Scientist: The target is Protein C10 from Euthyneura: MMALGKSQFSLADCKVALREILDTYNVPENAARLEEARIASGNDMLKSMQNFFPLATQMQMQVIQRFGFLPDGEGLVQFTKAVRSYEEQDQDVRQLNDQLRSILIPSVNVPYPVSPTVNQNGVS

The starting binder is a nanobody, numbered sequentially: EVQLVESGGGLVQAGGSLRLFCAASGFTFGLTFNSWLRQAPGKRREWVALIGDLFPPLYADSVKDRFTISRDNAKNTVSLQMNSLKPEDTAIYFCARATYWLEGGRVKAPIYWGQGTQVTVSS

Backbone model:
């Protein structure tokens, strides 16, 4: 018989965990490493998969361990599924998760020179 | 050992559709991402679409609303449905997979590639 009849990862926990991940990205040393990786990756998703995503996910793994998830790829998948479940129910979780996704998703659409005249973006 | 094999490429008229498949062999536990990229003649390889565990599918602006990436974990396959094809979609299409795991407290993210499948869109 499973021990308890209640969730180990509550809606309140989810909001705290997401805020802690975002705060972890803002620690000066971490922010500098992430920014360096983002700049080096530019609009190249492959470079982002190799350089940016590992740094960002390692930082997430450090946080989710405190909320009962294994600090590895499987734990992060379980955490992400739980967040998506709460995101469907709660506007604050959706807003926090949107912020997280905006950090994780590199700017992959710096115009390749087939765009109609968007020279104000500065990259041809 | 992870191996990726693309299929489904071919010649199609503008406005037509093709569905690409990427069959993966090897382990799939942990965090993974699958991506389609393409390389047109004389151009650099560019990203097309991404699917994985962390966020909804993502698309390059040039293919958004025309292409759909999907994943079948039971068959360990990823597909790319390509609709409303244009001559500028002509390219070799590659699938790629990143698998993330911890080794000695560091996240490792090797990238595995298929050999590519040709898509040619005639006007």
């Amino acid at each position: 018989m499973m021990a308890l009849g209640k969730s180990q990862f509550s809606l309140a926990d989810c909001k705290v965990a997401l805020r802690e991940i975002l705060d972890t990205y803002n620690v000066p040393e971490n922010a500098a490493r992430l920014e360096e990786a983002r700049i080096a990756s530019g609009n190249d998703m492959l470079k982002s998969m190799q350089n940016f995503f590992p740094l960002a996910t390692q930082m997430q793994m450090q946080v989710i361990q405190r909320f009962g998830f294994l600090p590895d790829g499987e734990g992060l998948v379980q955490f992400t599924k739980a967040v998506r479940s709460y995101e469907e129910q709660d506007q604050d979780v959706r807003q926090l998760n949107d912020q997280l996704r905006s950090i994780l998703i590199p700017s992959v659409n710096v115009p390749y020179p087939v765009s109609p005249t968007v020279n104000q973006n500065g990259v041809s | 050992e992870v191996q990726l094999v693309e299929s489904g490429g071919g010649l199609v008229q503008a406005g037509g559709s093709l569905r690409l498949f990427c069959a993966a062999s090897g382990f799939t536990f942990g965090l993974t991402f699958n991506s389609w990229l393409r390389q047109a003649p004389g151009k650099r390889r560019e990203w097309v679409a991404l699917i994985g565990d962390l966020f909804p599918p993502l698309y390059a602006d040039s293919v958004k609303d025309r292409f759909t990436i999907s994943r079948d974990n039971a068959k360990n396959t990823v597909s790319l449905q390509m609709n409303s094809l244009k001559p500028e979609d002509t390219a070799i299409y590659f699938c790629a997979r990143a698998t993330y795991w911890l080794e000695g407290g560091r996240v490792k993210a090797p990238i595995y590639w298929g050999q590519g499948t040709q898509v040619t869109v005639s006007s």

Colleague: All structures and binding outcomes here are predicted, not measured.

Scientist: How would you describe the impact of G30S on binding?

Colleague: Positive, most likely. In CDR1, glycine only grazes the target. Serine packs against target E74 and hydrogen-bonds to its backbone, plausibly anchoring the loop, while binder V107 gains a backbone hydrogen bond to target Q58. This candidate becomes the incumbent, the design that further mutations build on.

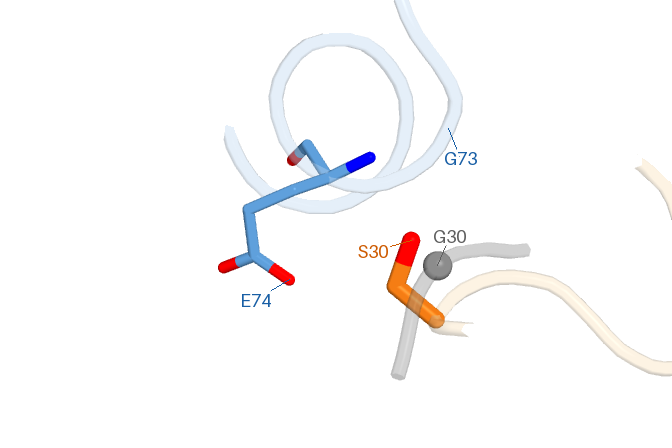
G30S near target G73 and E74, with the old side chain gray, the new orange and target residues blue. Here and below, any dashes link polar atoms that lie close in one sampled model; some don't hold up in repeat predictions, and the text doesn't count them.

Scientist: Is D53G likely to strengthen binding?

Colleague: No, it probably weakens it. The CDR2 aspartate rests on target V77 and makes a backbone hydrogen bond to target R84. Glycine keeps neither contact, and the pose shifts, perhaps because the loop loses support.

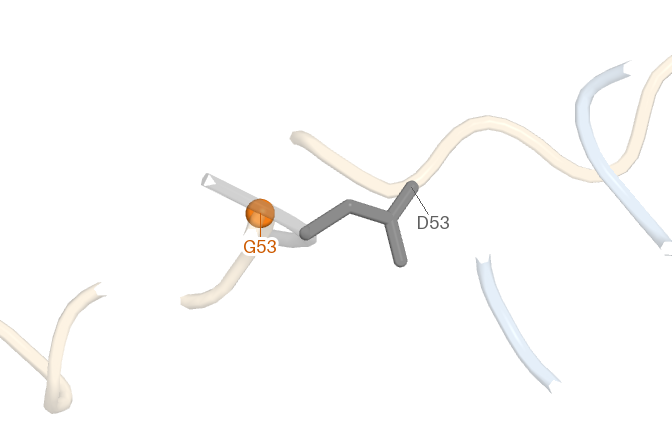
D53G, with the old binder laid onto the new pose.

Scientist: Rate F33Y, L54H and L58I together as positive, negative or null for affinity.

Colleague: Strongly negative, most likely. Binder positions 33 and 58 keep their partners, but in CDR2, H54 retains only target T80, losing F53 and L76. A polar ring may suit that greasy patch poorly, though no mutation is isolated.

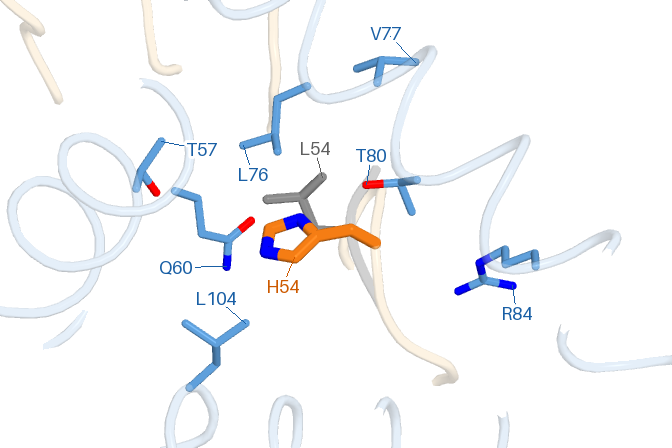
L54H amid target residues including L76, T80 and L104.

Scientist: Does the I111Y variant bind more tightly than the incumbent?

Colleague: No, predicted binding is weaker. Either side chain at this CDR3 position lies against target Q50, so the local contacts don't explain it. Elsewhere, binder V107 loses its hydrogen bond to target Q58.

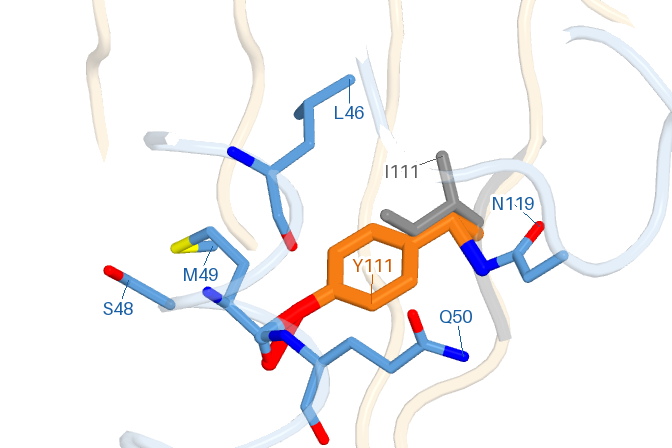
I111Y near target L46, M49 and Q50, with the old binder laid onto the new pose.

Scientist: What impact do F33M, L58I and R106I have on binding?

Colleague: Positive, most likely, and all three carry forward. In CDR1, M33 keeps target F53 and adds M49, perhaps because a flexible chain fits against both. Binder I58 still meets target I105, and binder position 106 still just brushes target Q58. The credit can't be divided among them.

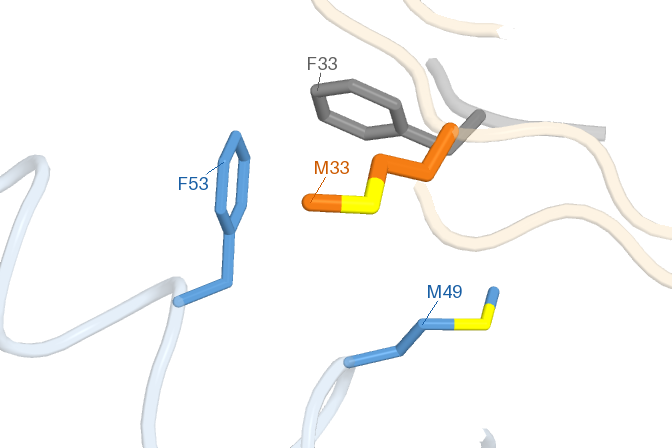
F33M beside target M49 and F53.

Scientist: Are L54W, Y100L and A109I likely to strengthen binding?

Colleague: No, they probably weaken it greatly. Binder L54 contacts target F53, L76, T80 and L104, whereas tryptophan keeps only L104. In CDR3, L100 lacks tyrosine's hydrogen bond to the target M49 backbone. Binder I109 adds target F53, apparently too little to compensate.

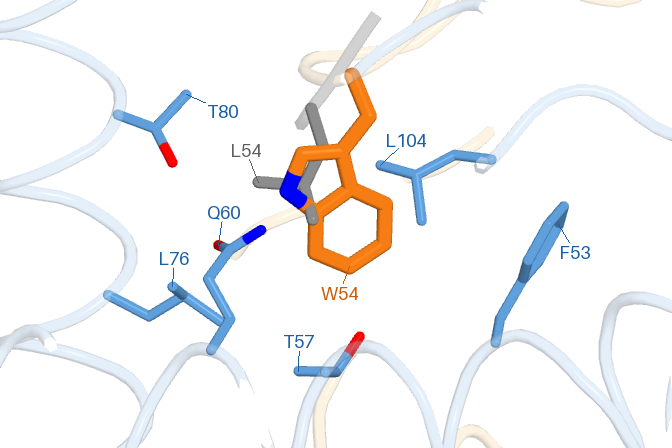
L54W with target F53, L76, T80 and L104.

Scientist: Is I58T positive, negative or null for affinity?

Colleague: Negative, most likely. This CDR2 isoleucine sits against target I105, which threonine hardly reaches. A smaller, more polar side chain seems a poor partner for that hydrocarbon surface.

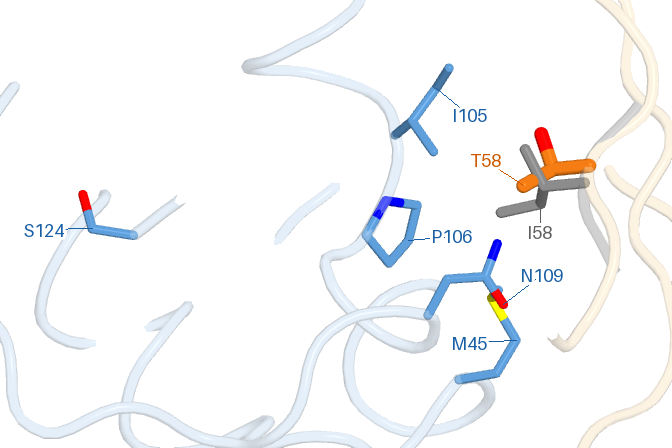
I58T near target M45, I105 and P106.

Scientist: Does the candidate with L54I, I58H and A109Y bind more tightly than the incumbent?

Colleague: No, it is predicted to bind far more weakly. Binder Y109 gains a hydrogen bond to target T57, and binder H58 stays on target I105. However, binder I54 loses target F53 and L104, and binder Y100 loses its bond to target M49. The added bulk may displace CDR3, but any of the three could contribute.

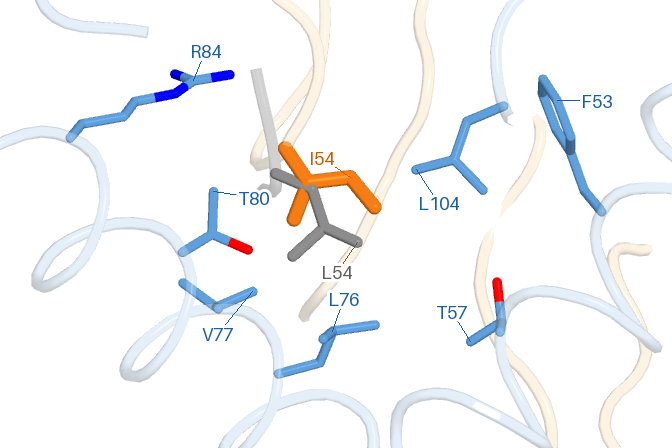
L54I with target F53, L76, T80 and L104.

Scientist: How would you describe the effect of M33D with G105Y?

Colleague: Very negative, most likely. Beforehand, binder M33 lies on target M49 and F53, and binder G105 skims target Q58. The variant has no reliable pose to read contacts from. Burying aspartate's charge against those nonpolar residues is one possible cause.

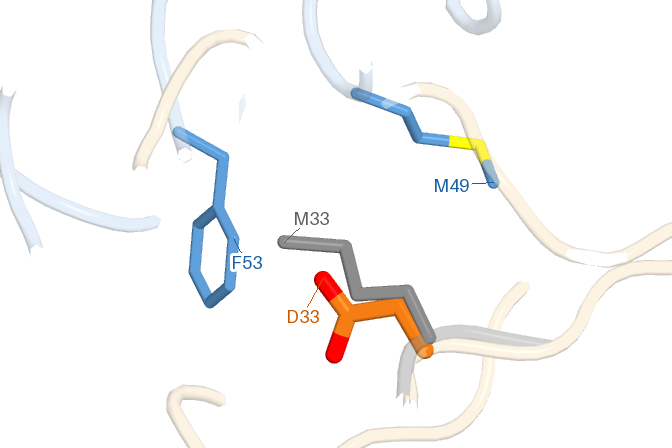
M33D by target M49 and F53, with the variant laid onto the earlier pose.

Scientist: Is D53M likely to improve binding?

Colleague: No, it probably weakens it sharply. Methionine keeps target V77 and makes a backbone hydrogen bond to target T80, but neighboring binder L54 comes away from target F53 and T80. Replacing the acid may disturb how CDR2 sits.

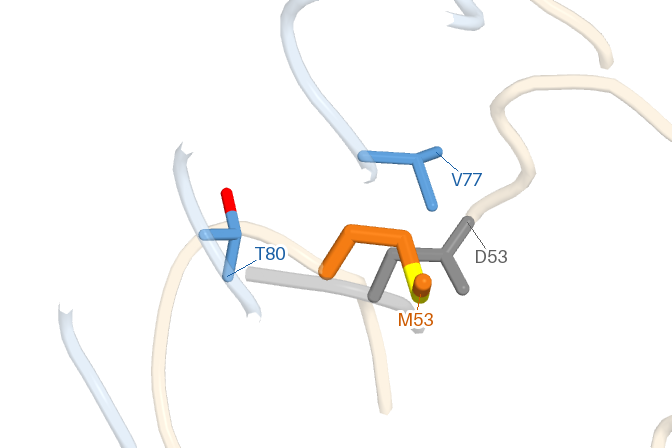
D53M beside target V77 and T80.

Scientist: How would you rate P110K for affinity?

Colleague: Positive, most likely, so it joins the incumbent. Neither residue at this CDR3 position touches the target consistently, and binder A109 loses its packing against target P54. The contacts leave the gain unexplained.

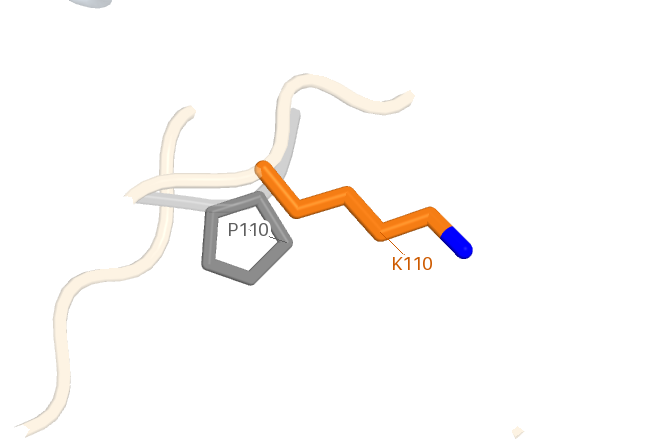
P110K in close-up.

Scientist: Does the Y100G variant bind more tightly than that incumbent?

Colleague: No, modelled binding is far weaker. Tyrosine covers target M49, F53 and P54 and bonds to the M49 backbone; glycine holds none of these. The pose shifts, and binder V107 loses target P54, Q58 and M61, suggesting that tyrosine anchors CDR3.

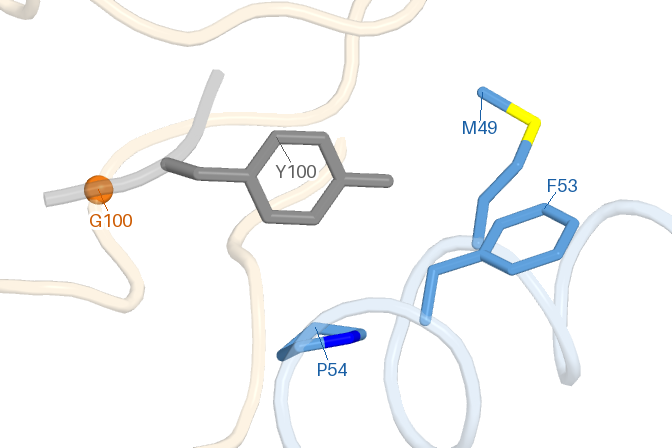
Y100G with target M49, F53 and P54.

Scientist: What is the impact of D53M plus Y100W?

Colleague: Strongly negative, most likely. Tryptophan keeps target P54 and adds T57, but gives up F53 and M49, hydrogen bond included. Binder L54 again loses packing. Since D53M alone also fares badly, tryptophan's share is uncertain.

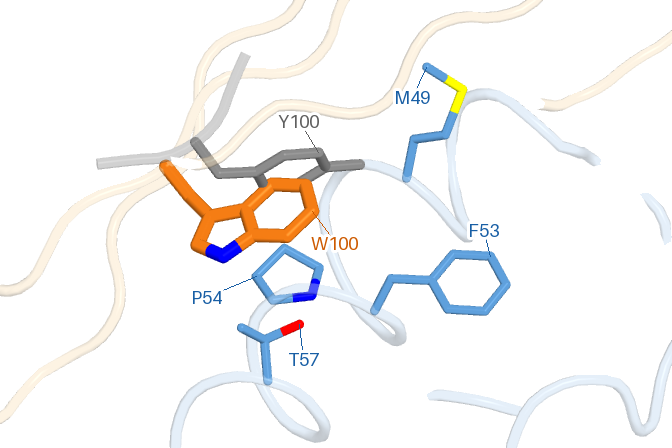
Y100W with target M49, F53, P54 and T57.

Scientist: Is L50K likely to strengthen binding?

Colleague: No, it probably weakens it severely. This CDR2 leucine nestles against target M45 and M49, and with lysine no dependable pose emerges. Those methionines presumably offer nothing to offset a buried charge.

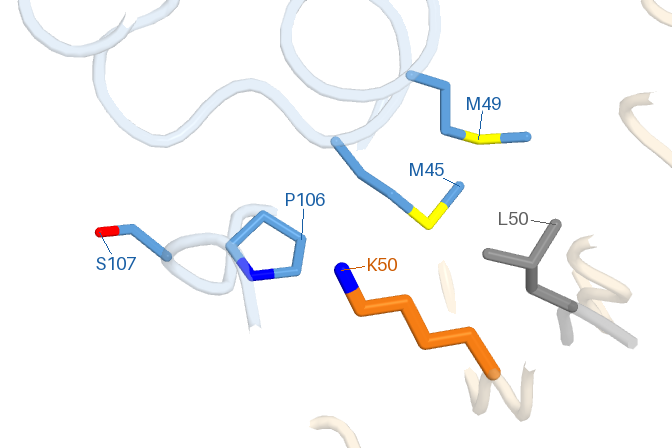
L50K near target M45 and M49.

Scientist: Rate F29S with T32Y as positive, negative or null.

Colleague: Positive for affinity, most likely, and both are kept. Neither CDR1 position has a lasting target contact, before or after. Binder L54 picks up target L104, so the effect may be indirect, and neither mutation can be singled out.

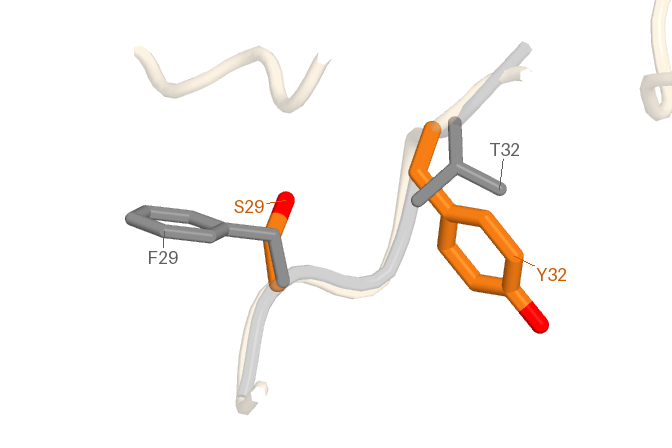
F29S and T32Y in close-up.

Scientist: Does the candidate with Y100I and A109L bind more tightly than the incumbent?

Colleague: No, much weaker binding is expected. Binder L109 presses on target M49, Q50 and P54, which alanine only grazes. But binder I100 retains just target F53, without the hydrogen bond. The extra packing apparently can't replace what tyrosine supplies.

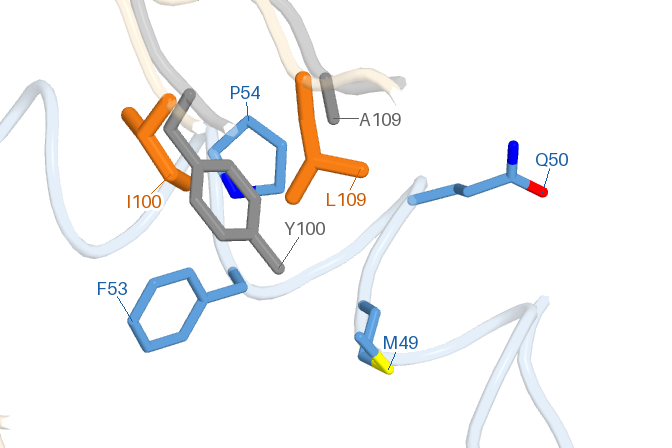
Y100I and A109L with target M49, Q50, F53 and P54.

Scientist: How would you describe the impact of Y100I alone?

Colleague: Very negative, most likely. Isoleucine merely brushes target T57, losing all of tyrosine's contacts, so this mutation suffices for a large predicted drop. The site seems to need reach and hydrogen bonding as well as hydrophobicity.

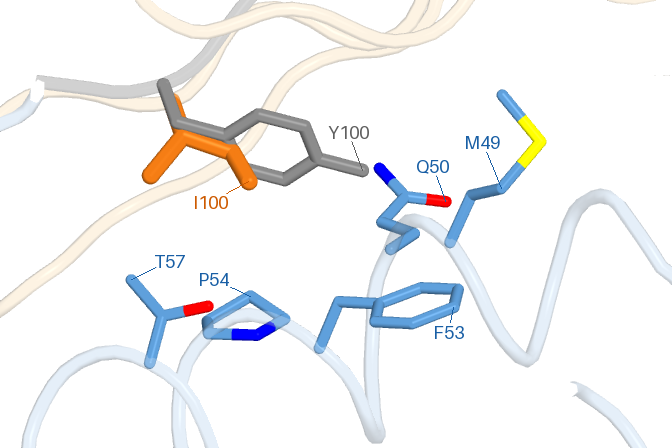
Y100I near target M49, F53, P54 and T57.

Scientist: Is D53E likely to strengthen binding?

Colleague: No, it is probably neutral, so the incumbent stays. Glutamate preserves the packing on target V77 and the backbone hydrogen bond to target R84, and adds a salt bridge with that arginine. The cost of ordering a longer side chain may cancel the benefit.

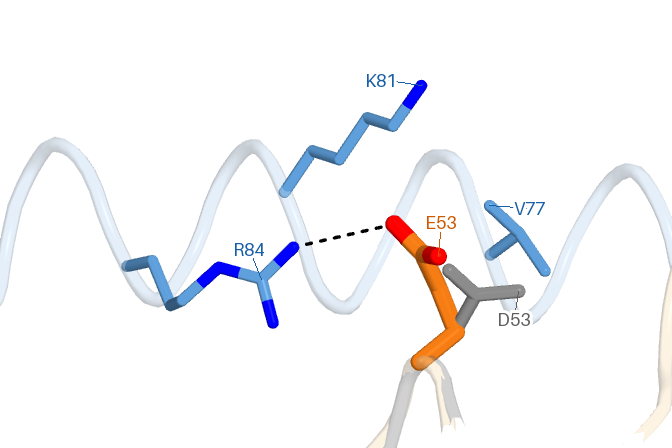
D53E with target V77, K81 and R84.

Scientist: Which design is best overall?

Colleague: The one carrying F29S, G30S, T32Y, F33M, L58I, R106I and P110K. It is predicted to bind far better than the start, with a confidently modelled interface: EVQLVESGGGLVQAGGSLRLFCAASGFTSSLYMNSWLRQAPGKRREWVALIGDLFPPIYADSVKDRFTISRDNAKNTVSLQMNSLKPEDTAIYFCARATYWLEGGIVKAKIYWGQGTQVTVSS

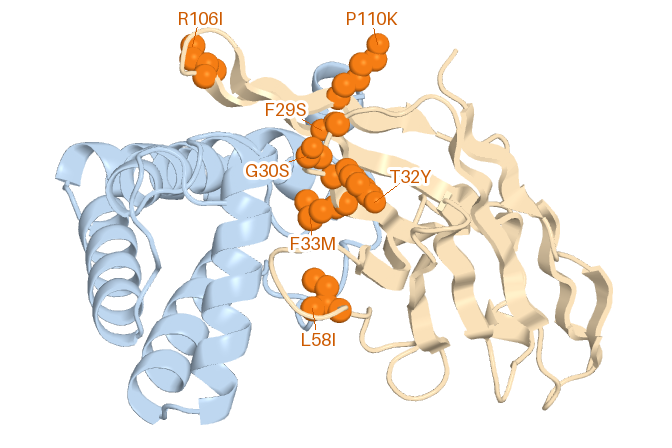
The final complex, with the target pale blue, the binder pale orange and side chains that differ from the start as orange spheres.

Scientist: What does this target want from a binder?

Colleague: The predictions favor nonpolar side chains over its hydrophobic surface: binder L50 on target M45 and M49, binder M33 on target M49 and F53, and binder I58 on target I105. Binder L54 appears to suit target L76 and L104, although its replacements all come with other mutations.

They also favor tyrosine at binder position 100, covering target F53 and P54 while bonding to the M49 backbone, serine at binder position 30 beside target E74, and either acid at binder position 53 near target R84.

They disfavor charges against the target's methionines and, on the binder, threonine at 58, tyrosine at 111, and any new contact bought at the expense of Y100's hold.